The target is a flavin reductase family protein from Micromonosporaceae.

Target sequence: MTRAEGPATTDDFRLLLGHFPTGVVAVTAIHATRPVGLVVGSFFSISLRPPLIGFGINNTSTSWPLISAGRTFCVNVLAADQDHVSRALAATGPDKFTDLSWHASEAGSPVIDGSLAYLDCDLHASHNAGDHLLIIGLVRRFRHLRSAAPLVFFRRGYWSLSSTPDSTQST

Starting minibinder sequence: DDDDDDDDEEEQAAQFQKNMREELEEMRKEGDGSDEALAILKVVYEENPKMRPAVEKLMKELLAAQ

Here is the predicted structure of the unmutated complex.
């Protein structure tokens, strides 16, 4: 009983999961004429036909309801030089976009300038999954914007891929 | 116990309530904000069962302010 749900057990689980590296995406939309957004590392592809993607959203997110209400959003794949974007959108409060440069996608959602790619999505499904929502998006449009290294989240920090080989890549 | 926010449902709901109140107050400054705030609270209520107690408190606050 006490082993399954204790705070130390949850912290150990979170630390373990941090050993799985992810990309970082910004999920953005317009709500009542203003940009809203959040960041997740839990982005994954689901299906090619129809084109579906997914991600997890913490139940305590105050940005997700604003995005969800409009039922359309953009997923922005962040580049290695965009850790400042991730930090800004991970913060709480209404001024998350103040220092971010963006332009509207064809669907009207914010595309963060400098992103590798974006995907304009409709909300397809939302499922309860413990302390998160599992979101499934239907991809309506997508574009590759920039060839650059991705932003990586690993062990609770931001990393980039290196073009400099390690000892196994010296050839 | 250091009030870890990932295991304490009451603390998570209180944190959500506080942060959501701030968002709704900002929203109310922008035109039809009270109707918009109620619409957002309804979305949370339908999608996020864990936050329903916080939503109910926020709805009472919003309606009382009218």
């Amino acid at each position: 009983m006490t082993r399954a749900e204790g705070p130390a057990t949850t912290d150990d689980f979170r630390l373990l999961l941090g050993h799985f590296p992810t990309g970082v995406v910004a999920v953005t939309a317009i709500h009542a004429t203003r940009p809203v957004g959040l960041v997740v590392g839990s982005f994954f592809s689901i299906s090619l036909r129809p084109p579906l993607i997914g991600f997890g959203i913490n139940n305590t997110s105050t940005s997700w309801p604003l995005i969800s209400a409009g039922r359309t959003f953009c997923v922005n794949v962040l580049a290695a030089d965009q850790d400042h974007v991730s930090r800004a959108l991970a913060a709480t409060g209404p001024d998350k976009f103040t220092d971010l440069s963006w332009h509207a996608s064809e669907a009207g959602s914010p595309v963060i300038d400098g992103s590798l790619a974006y995907l304009d999505c409709d909300l397809h499904a939302s499922h309860n999954a413990g302390d998160h929502l599992l979101i499934i998006g239907l991809v309506r449009r997508f574009r590759h914007l920039r060839s650059a290294a991705p932003l990586v989240f690993f062990r609770r920090g931001y990393w980039s891929l290196s073009s400099t080989p390690d000892s196994t890549q010296s050839t | 116990d250091d009030d870890d926010d990932d295991d304490d449902e009451e603390e998570q709901a209180a944190q959500f309530q506080k942060n959501m109140r701030e968002e709704l107050e900002e929203m109310r400054k922008e035109g039809d904000g009270s109707d918009e705030a109620l619409a957002i609270l309804k979305v949370v209520y339908e999608e996020n069962p864990k936050m329903r107690p916080a939503v109910e408190k926020l709805m009472k606050e919003l309606l009382a302010a009218q």

Every structure and every effect on binding described here is predicted by computation, not measured.

## Trial 1: position 20

The first mutation is M to A at position 20, in the binder's first helix, where methionine rests against the target's T62. The variant is a far poorer predicted binder than the starting design, which remains the incumbent. No reliable bound arrangement emerges, perhaps because alanine is too short to reach T62 or support neighbouring binder residues.

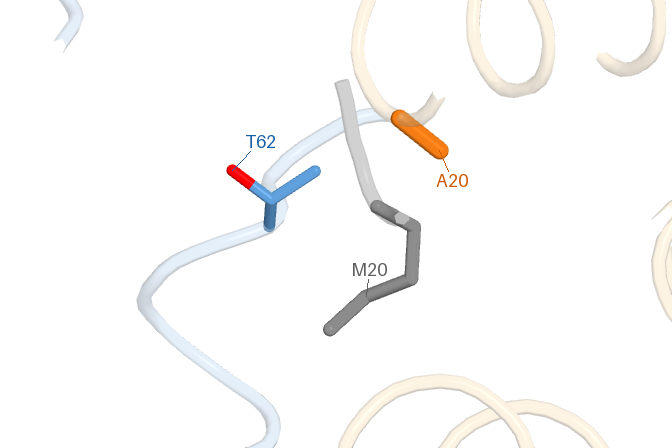
M to A at position 20 beside target T62, with the old side chain gray, the new one orange and the target's residues blue. The close-ups each come from a single predicted structure, whose polar contacts are dashed; the text counts only contacts that most of the models share.

## Trial 2: position 50

K to H at position 50 replaces a third-helix lysine that only grazes the target's N59, G130 and D131. Predicted binding is much poorer, and the complex cannot be modelled with confidence. Such light contacts hardly explain the loss, though lysine's reach or its positive charge near D131 may matter.

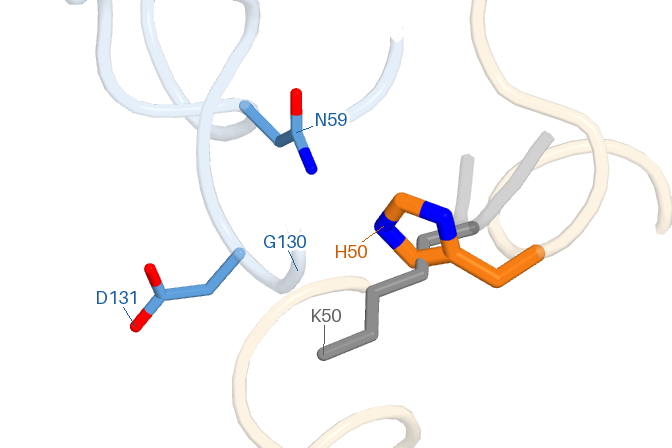
K to H at position 50, with target N59, G130 and D131.

## Trial 3: position 27

In the first helix, M to N at position 27 removes a methionine lying at the edge of target H31 and L66. The result is a poorer predicted binder. The binder shifts: N27 meets target P94, while binder F16 leaves target T62 and binder I40 leaves target H31. The longer, nonpolar methionine probably helps to seat the helices.

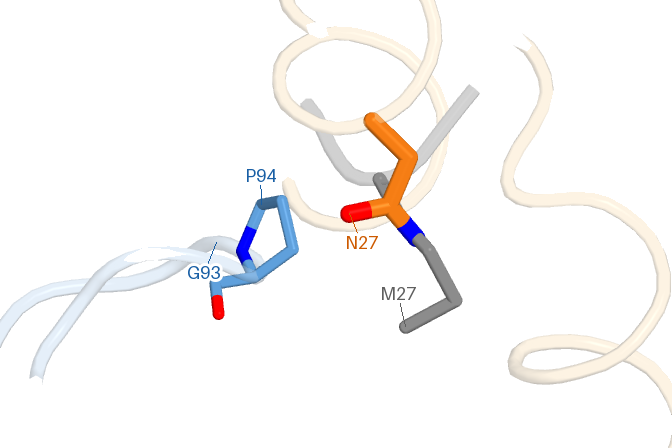
M to N at position 27 near target G93 and P94, with the old binder overlaid on the new pose.

## Trial 4: position 23

E to M at position 23 takes the charge off a first-helix residue that lies against target L66. This makes a poorer predicted binder. Methionine keeps the L66 contact, but binder F16 parts from target T62 and binder N48 changes its hold on target N59. The cost may lie in these indirect adjustments.

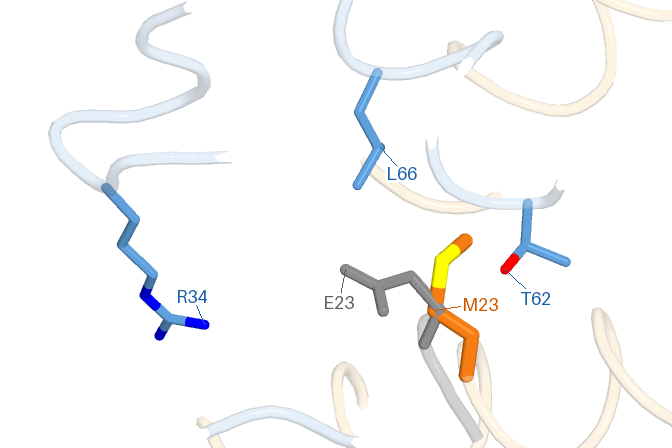
E to M at position 23, with target R34, T62 and L66.

## Trial 5: positions 4 and 50

D to P at position 4 alters a loop residue with no lasting target contact, and K to G at position 50 removes the lysine near target N59, G130 and D131. Together they give a far poorer predicted binder with no dependable placement. Glycine could loosen the third helix, and trial 2 also points to the lysine, but the proline's share is unknown.

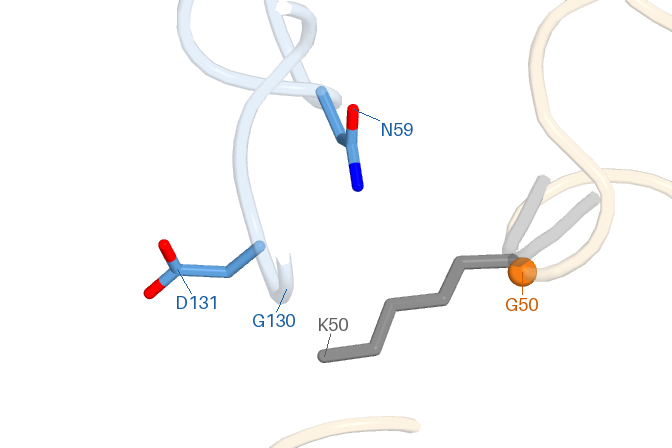
K to G at position 50, with target N59, G130 and D131.

## Trial 6: position 43

V to A at position 43 trims a second-helix side chain that touches target A69. The variant is about as good a predicted binder as the incumbent, which is kept. Alanine has no steady contact, while binder E23 and M27 pick up target P94 and H31, respectively. Either the A69 contact contributes little or these gains offset it.

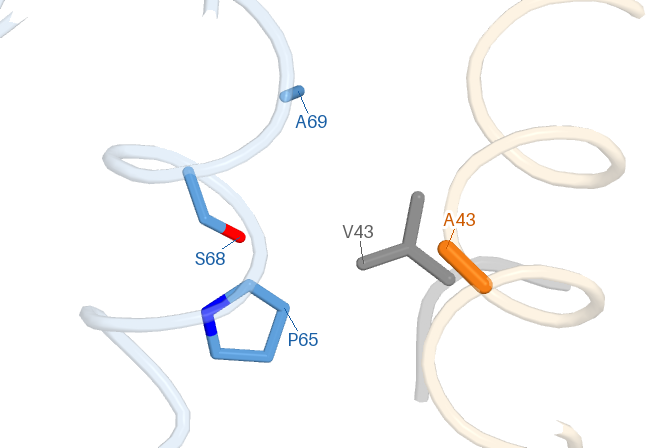
V to A at position 43, with target P65, S68 and A69.

## Trial 7: position 47

E to F at position 47, at the end of the second helix, replaces a glutamate hydrogen-bonded to target W64 and S68. A far poorer predicted binder results, and its position on the target is uncertain. Phenylalanine cannot make those bonds, and its rigid ring may be too bulky to find other packing.

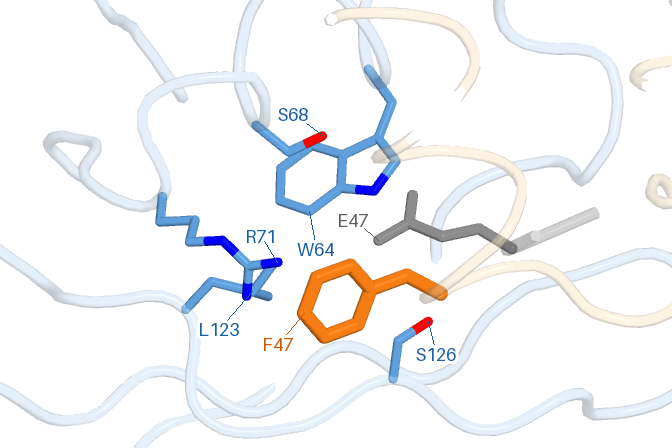
E to F at position 47, with target W64, S68, R71, L123 and S126.

## Trial 8: positions 30 and 40

E to I at position 30 comes with I to W at position 40. Binder E30 merely brushes target A32 and R34, whereas I40 nestles among target H31, P65 and L66. The double mutant is a much poorer predicted binder and yields no convincing complex. Tryptophan plausibly overfills the space, although neither mutation is tested alone.

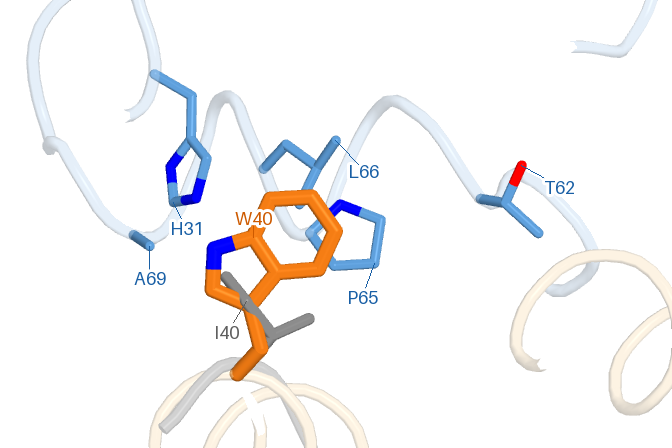
I to W at position 40, overlaid on the earlier design's pose, with target H31, T62, P65, L66 and A69.

## Trial 9: position 16

F to I at position 16 removes a first-helix ring lying across target T60 and T62. The variant is a far poorer predicted binder, without a well-defined binding mode. Isoleucine is also hydrophobic, so the loss suggests that the ring's size and flat face matter along this target loop.

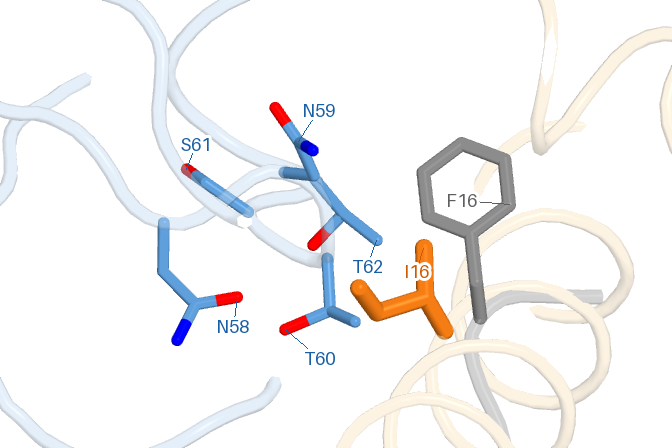
F to I at position 16, overlaid on the earlier design's pose, beside target N58 through T62.

## Trial 10: position 47

E to L at position 47 again replaces the glutamate bonded to target W64 and S68. This variant is a better predicted binder and becomes the incumbent. The binder settles differently, with leucine against target R71, L123 and S126 and its backbone hydrogen-bonded to S126. Binder Q12 gains hydrogen bonds to target N59 and the backbone of D131, while binder F16 loses target T62.

Leucine appears to fit the target's strand surface in a way the larger phenylalanine cannot, repaying the loss of the glutamate's polar bonds.

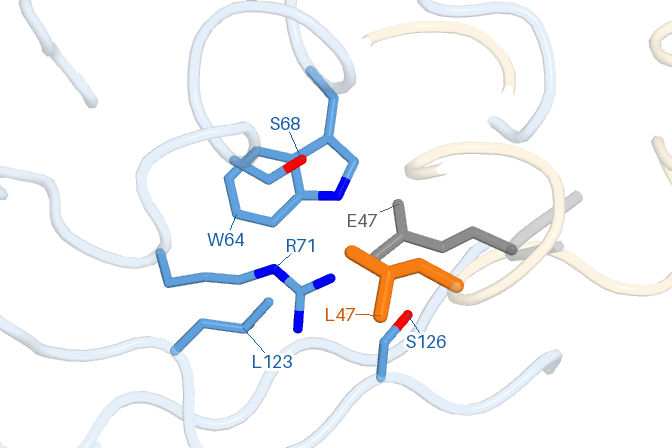
E to L at position 47, with target W64, S68, R71, L123 and S126.

## Trial 11: position 32

D to E at position 32 lengthens a binder loop residue that has no regular partner on the target. The mutation makes a better predicted binder and is carried forward with L47. Glutamate hydrogen-bonds to target H31 and lies against H31 and A32, while binder E36 gives up its own hold on H31. Since the charge is unchanged, the extra methylene group probably supplies the necessary reach.

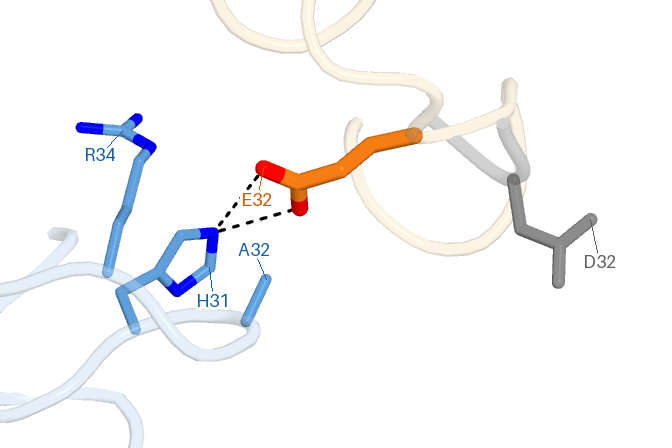
D to E at position 32 near target H31, A32 and R34, with the old binder overlaid on the new pose.

## Trial 12: position 44

V to A at position 44 shrinks a second-helix residue resting on target P65. The variant is a far poorer predicted binder than the incumbent. Alanine still touches P65, and binder Q15 replaces Q12 against target T60, changes that do not account for so large a loss. Valine may simply fill the space beside the proline ring more completely.

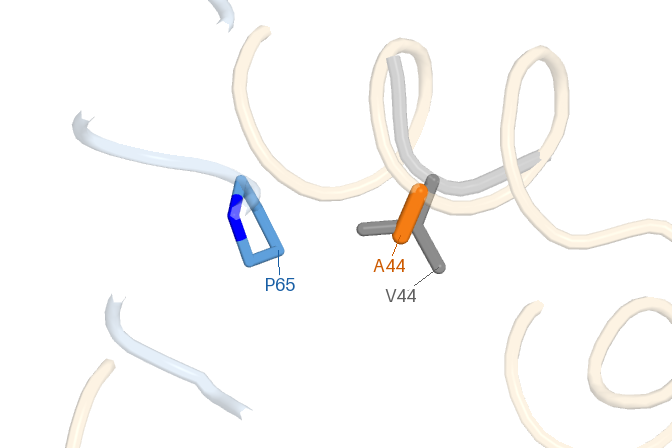
V to A at position 44, with target P65.

## Trial 13: positions 16 and 46

F to L at position 16 is paired with E to D at position 46. In the incumbent, F16 contacts target T60 and T62, and E46 forms a salt bridge with target R71. The pair produces a much poorer predicted binder that cannot be placed reliably. Loss of the ring would echo trial 9, but the shorter aspartate might also strain the salt bridge.

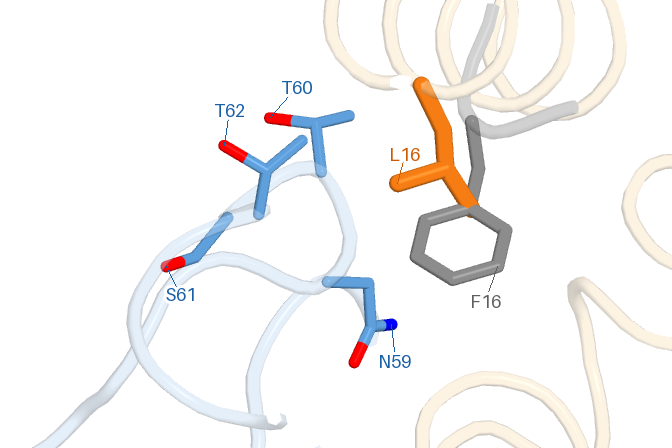
F to L at position 16, with target N59, T60, S61 and T62.

## Trial 14: positions 39 and 47

A to H at position 39 changes a residue with no consistent target contact, while L to Q at position 47 replaces the leucine on target L123 and S126. The outcome is a far poorer predicted binder. Histidine only skims target A69. Glutamine turns back to target W64 and S68, and the binder loses both the E46 salt bridge and the contacts of N48 with target N128 and L133. A polar residue at 47 seems to draw this region off the target's strands, though histidine may contribute.

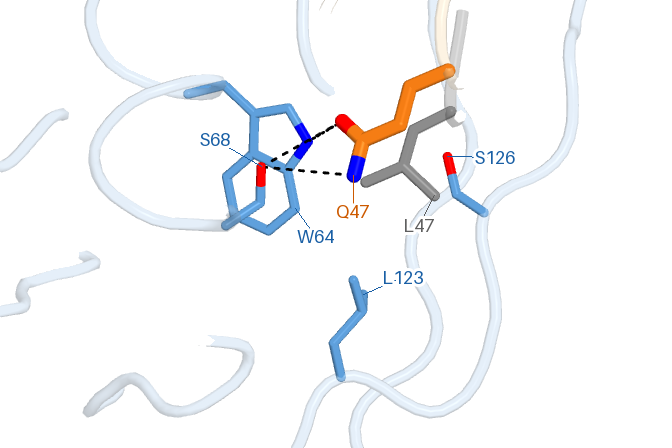
L to Q at position 47, with target W64, S68, L123 and S126.

## Trial 15: positions 30 and 34

E to L at position 30 replaces a glutamate in glancing contact with target R34, and S to K at position 34 replaces a binder serine with no stable target contact. The design is a better predicted binder, and both mutations enter the incumbent. Leucine now lies against R34, plausibly along the arginine's hydrocarbon stem, while lysine finds no steady partner. The new packing is one explanation, but the pair also makes the binder less negative, and neither mutation can be credited alone.

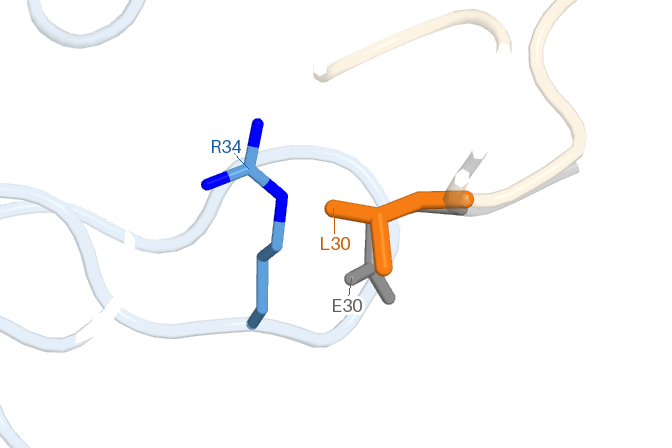
E to L at position 30, with target R34.

## Trial 16: position 10

E to K at position 10 reverses the charge of a first-helix residue without a persistent target contact. Predicted binding is essentially unchanged, and the incumbent stays. Lysine does not engage the target either, which probably explains the indifference.

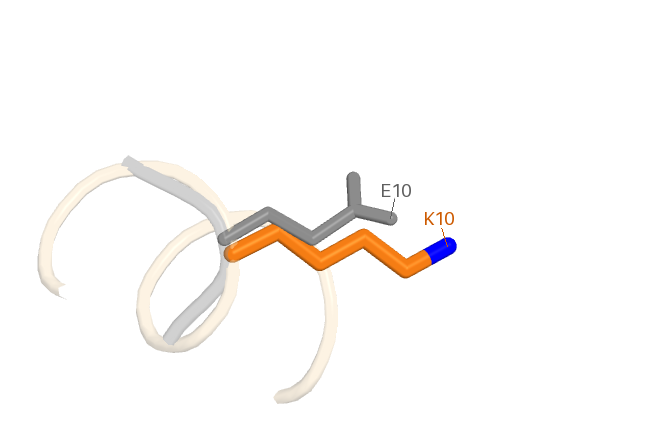
E to K at position 10, with no target residue near enough to draw.

## The resulting design

The best design carries E to L at position 30, D to E at position 32, S to K at position 34 and E to L at position 47. It is a far better predicted binder than the starting design, and its interface is modelled with confidence.

Final sequence: DDDDDDDDEEEQAAQFQKNMREELEEMRKLGEGKDEALAILKVVYELNPKMRPAVEKLMKELLAAQ

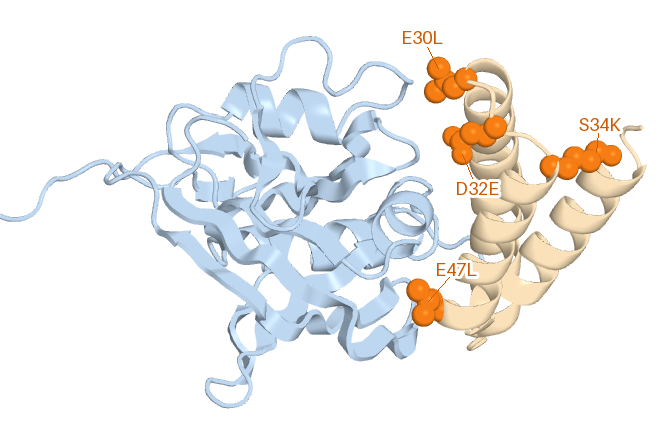
The final complex, with the target pale blue, the binder pale orange and the side chains that differ from the start as orange spheres.

## What the target asks of a binder

The predictions favor nonpolar side chains of closely matched size. On the first helix, these are an aromatic F16 and a long M20 against the target's T60 to T62 loop, with M27 on target L66. On the second, they are V44 on target P65, L47 on target L123 and S126, and probably I40 among target H31, P65 and L66. Binder L30, beside target R34, is favored in combination with binder K34.

Around this packing, the predictions favor polar side chains with sufficient reach: E32 to target H31, K50 to target N128 and the G130 backbone, and E23 rather than methionine beside target L66. The final model also joins binder Q12, E46 and N48 to target N59, R71 and N128, respectively, although none is mutated alone.

The changes to avoid are alanine at 20 or 44, asparagine at 27, loss of the ring at 16 or the lysine at 50, and phenylalanine or a return to glutamate at 47. Tryptophan at 40 and glutamine at 47 are suspect on the evidence of paired mutations. Lysine at 10 and alanine at 43 are tolerated, with no predicted gain.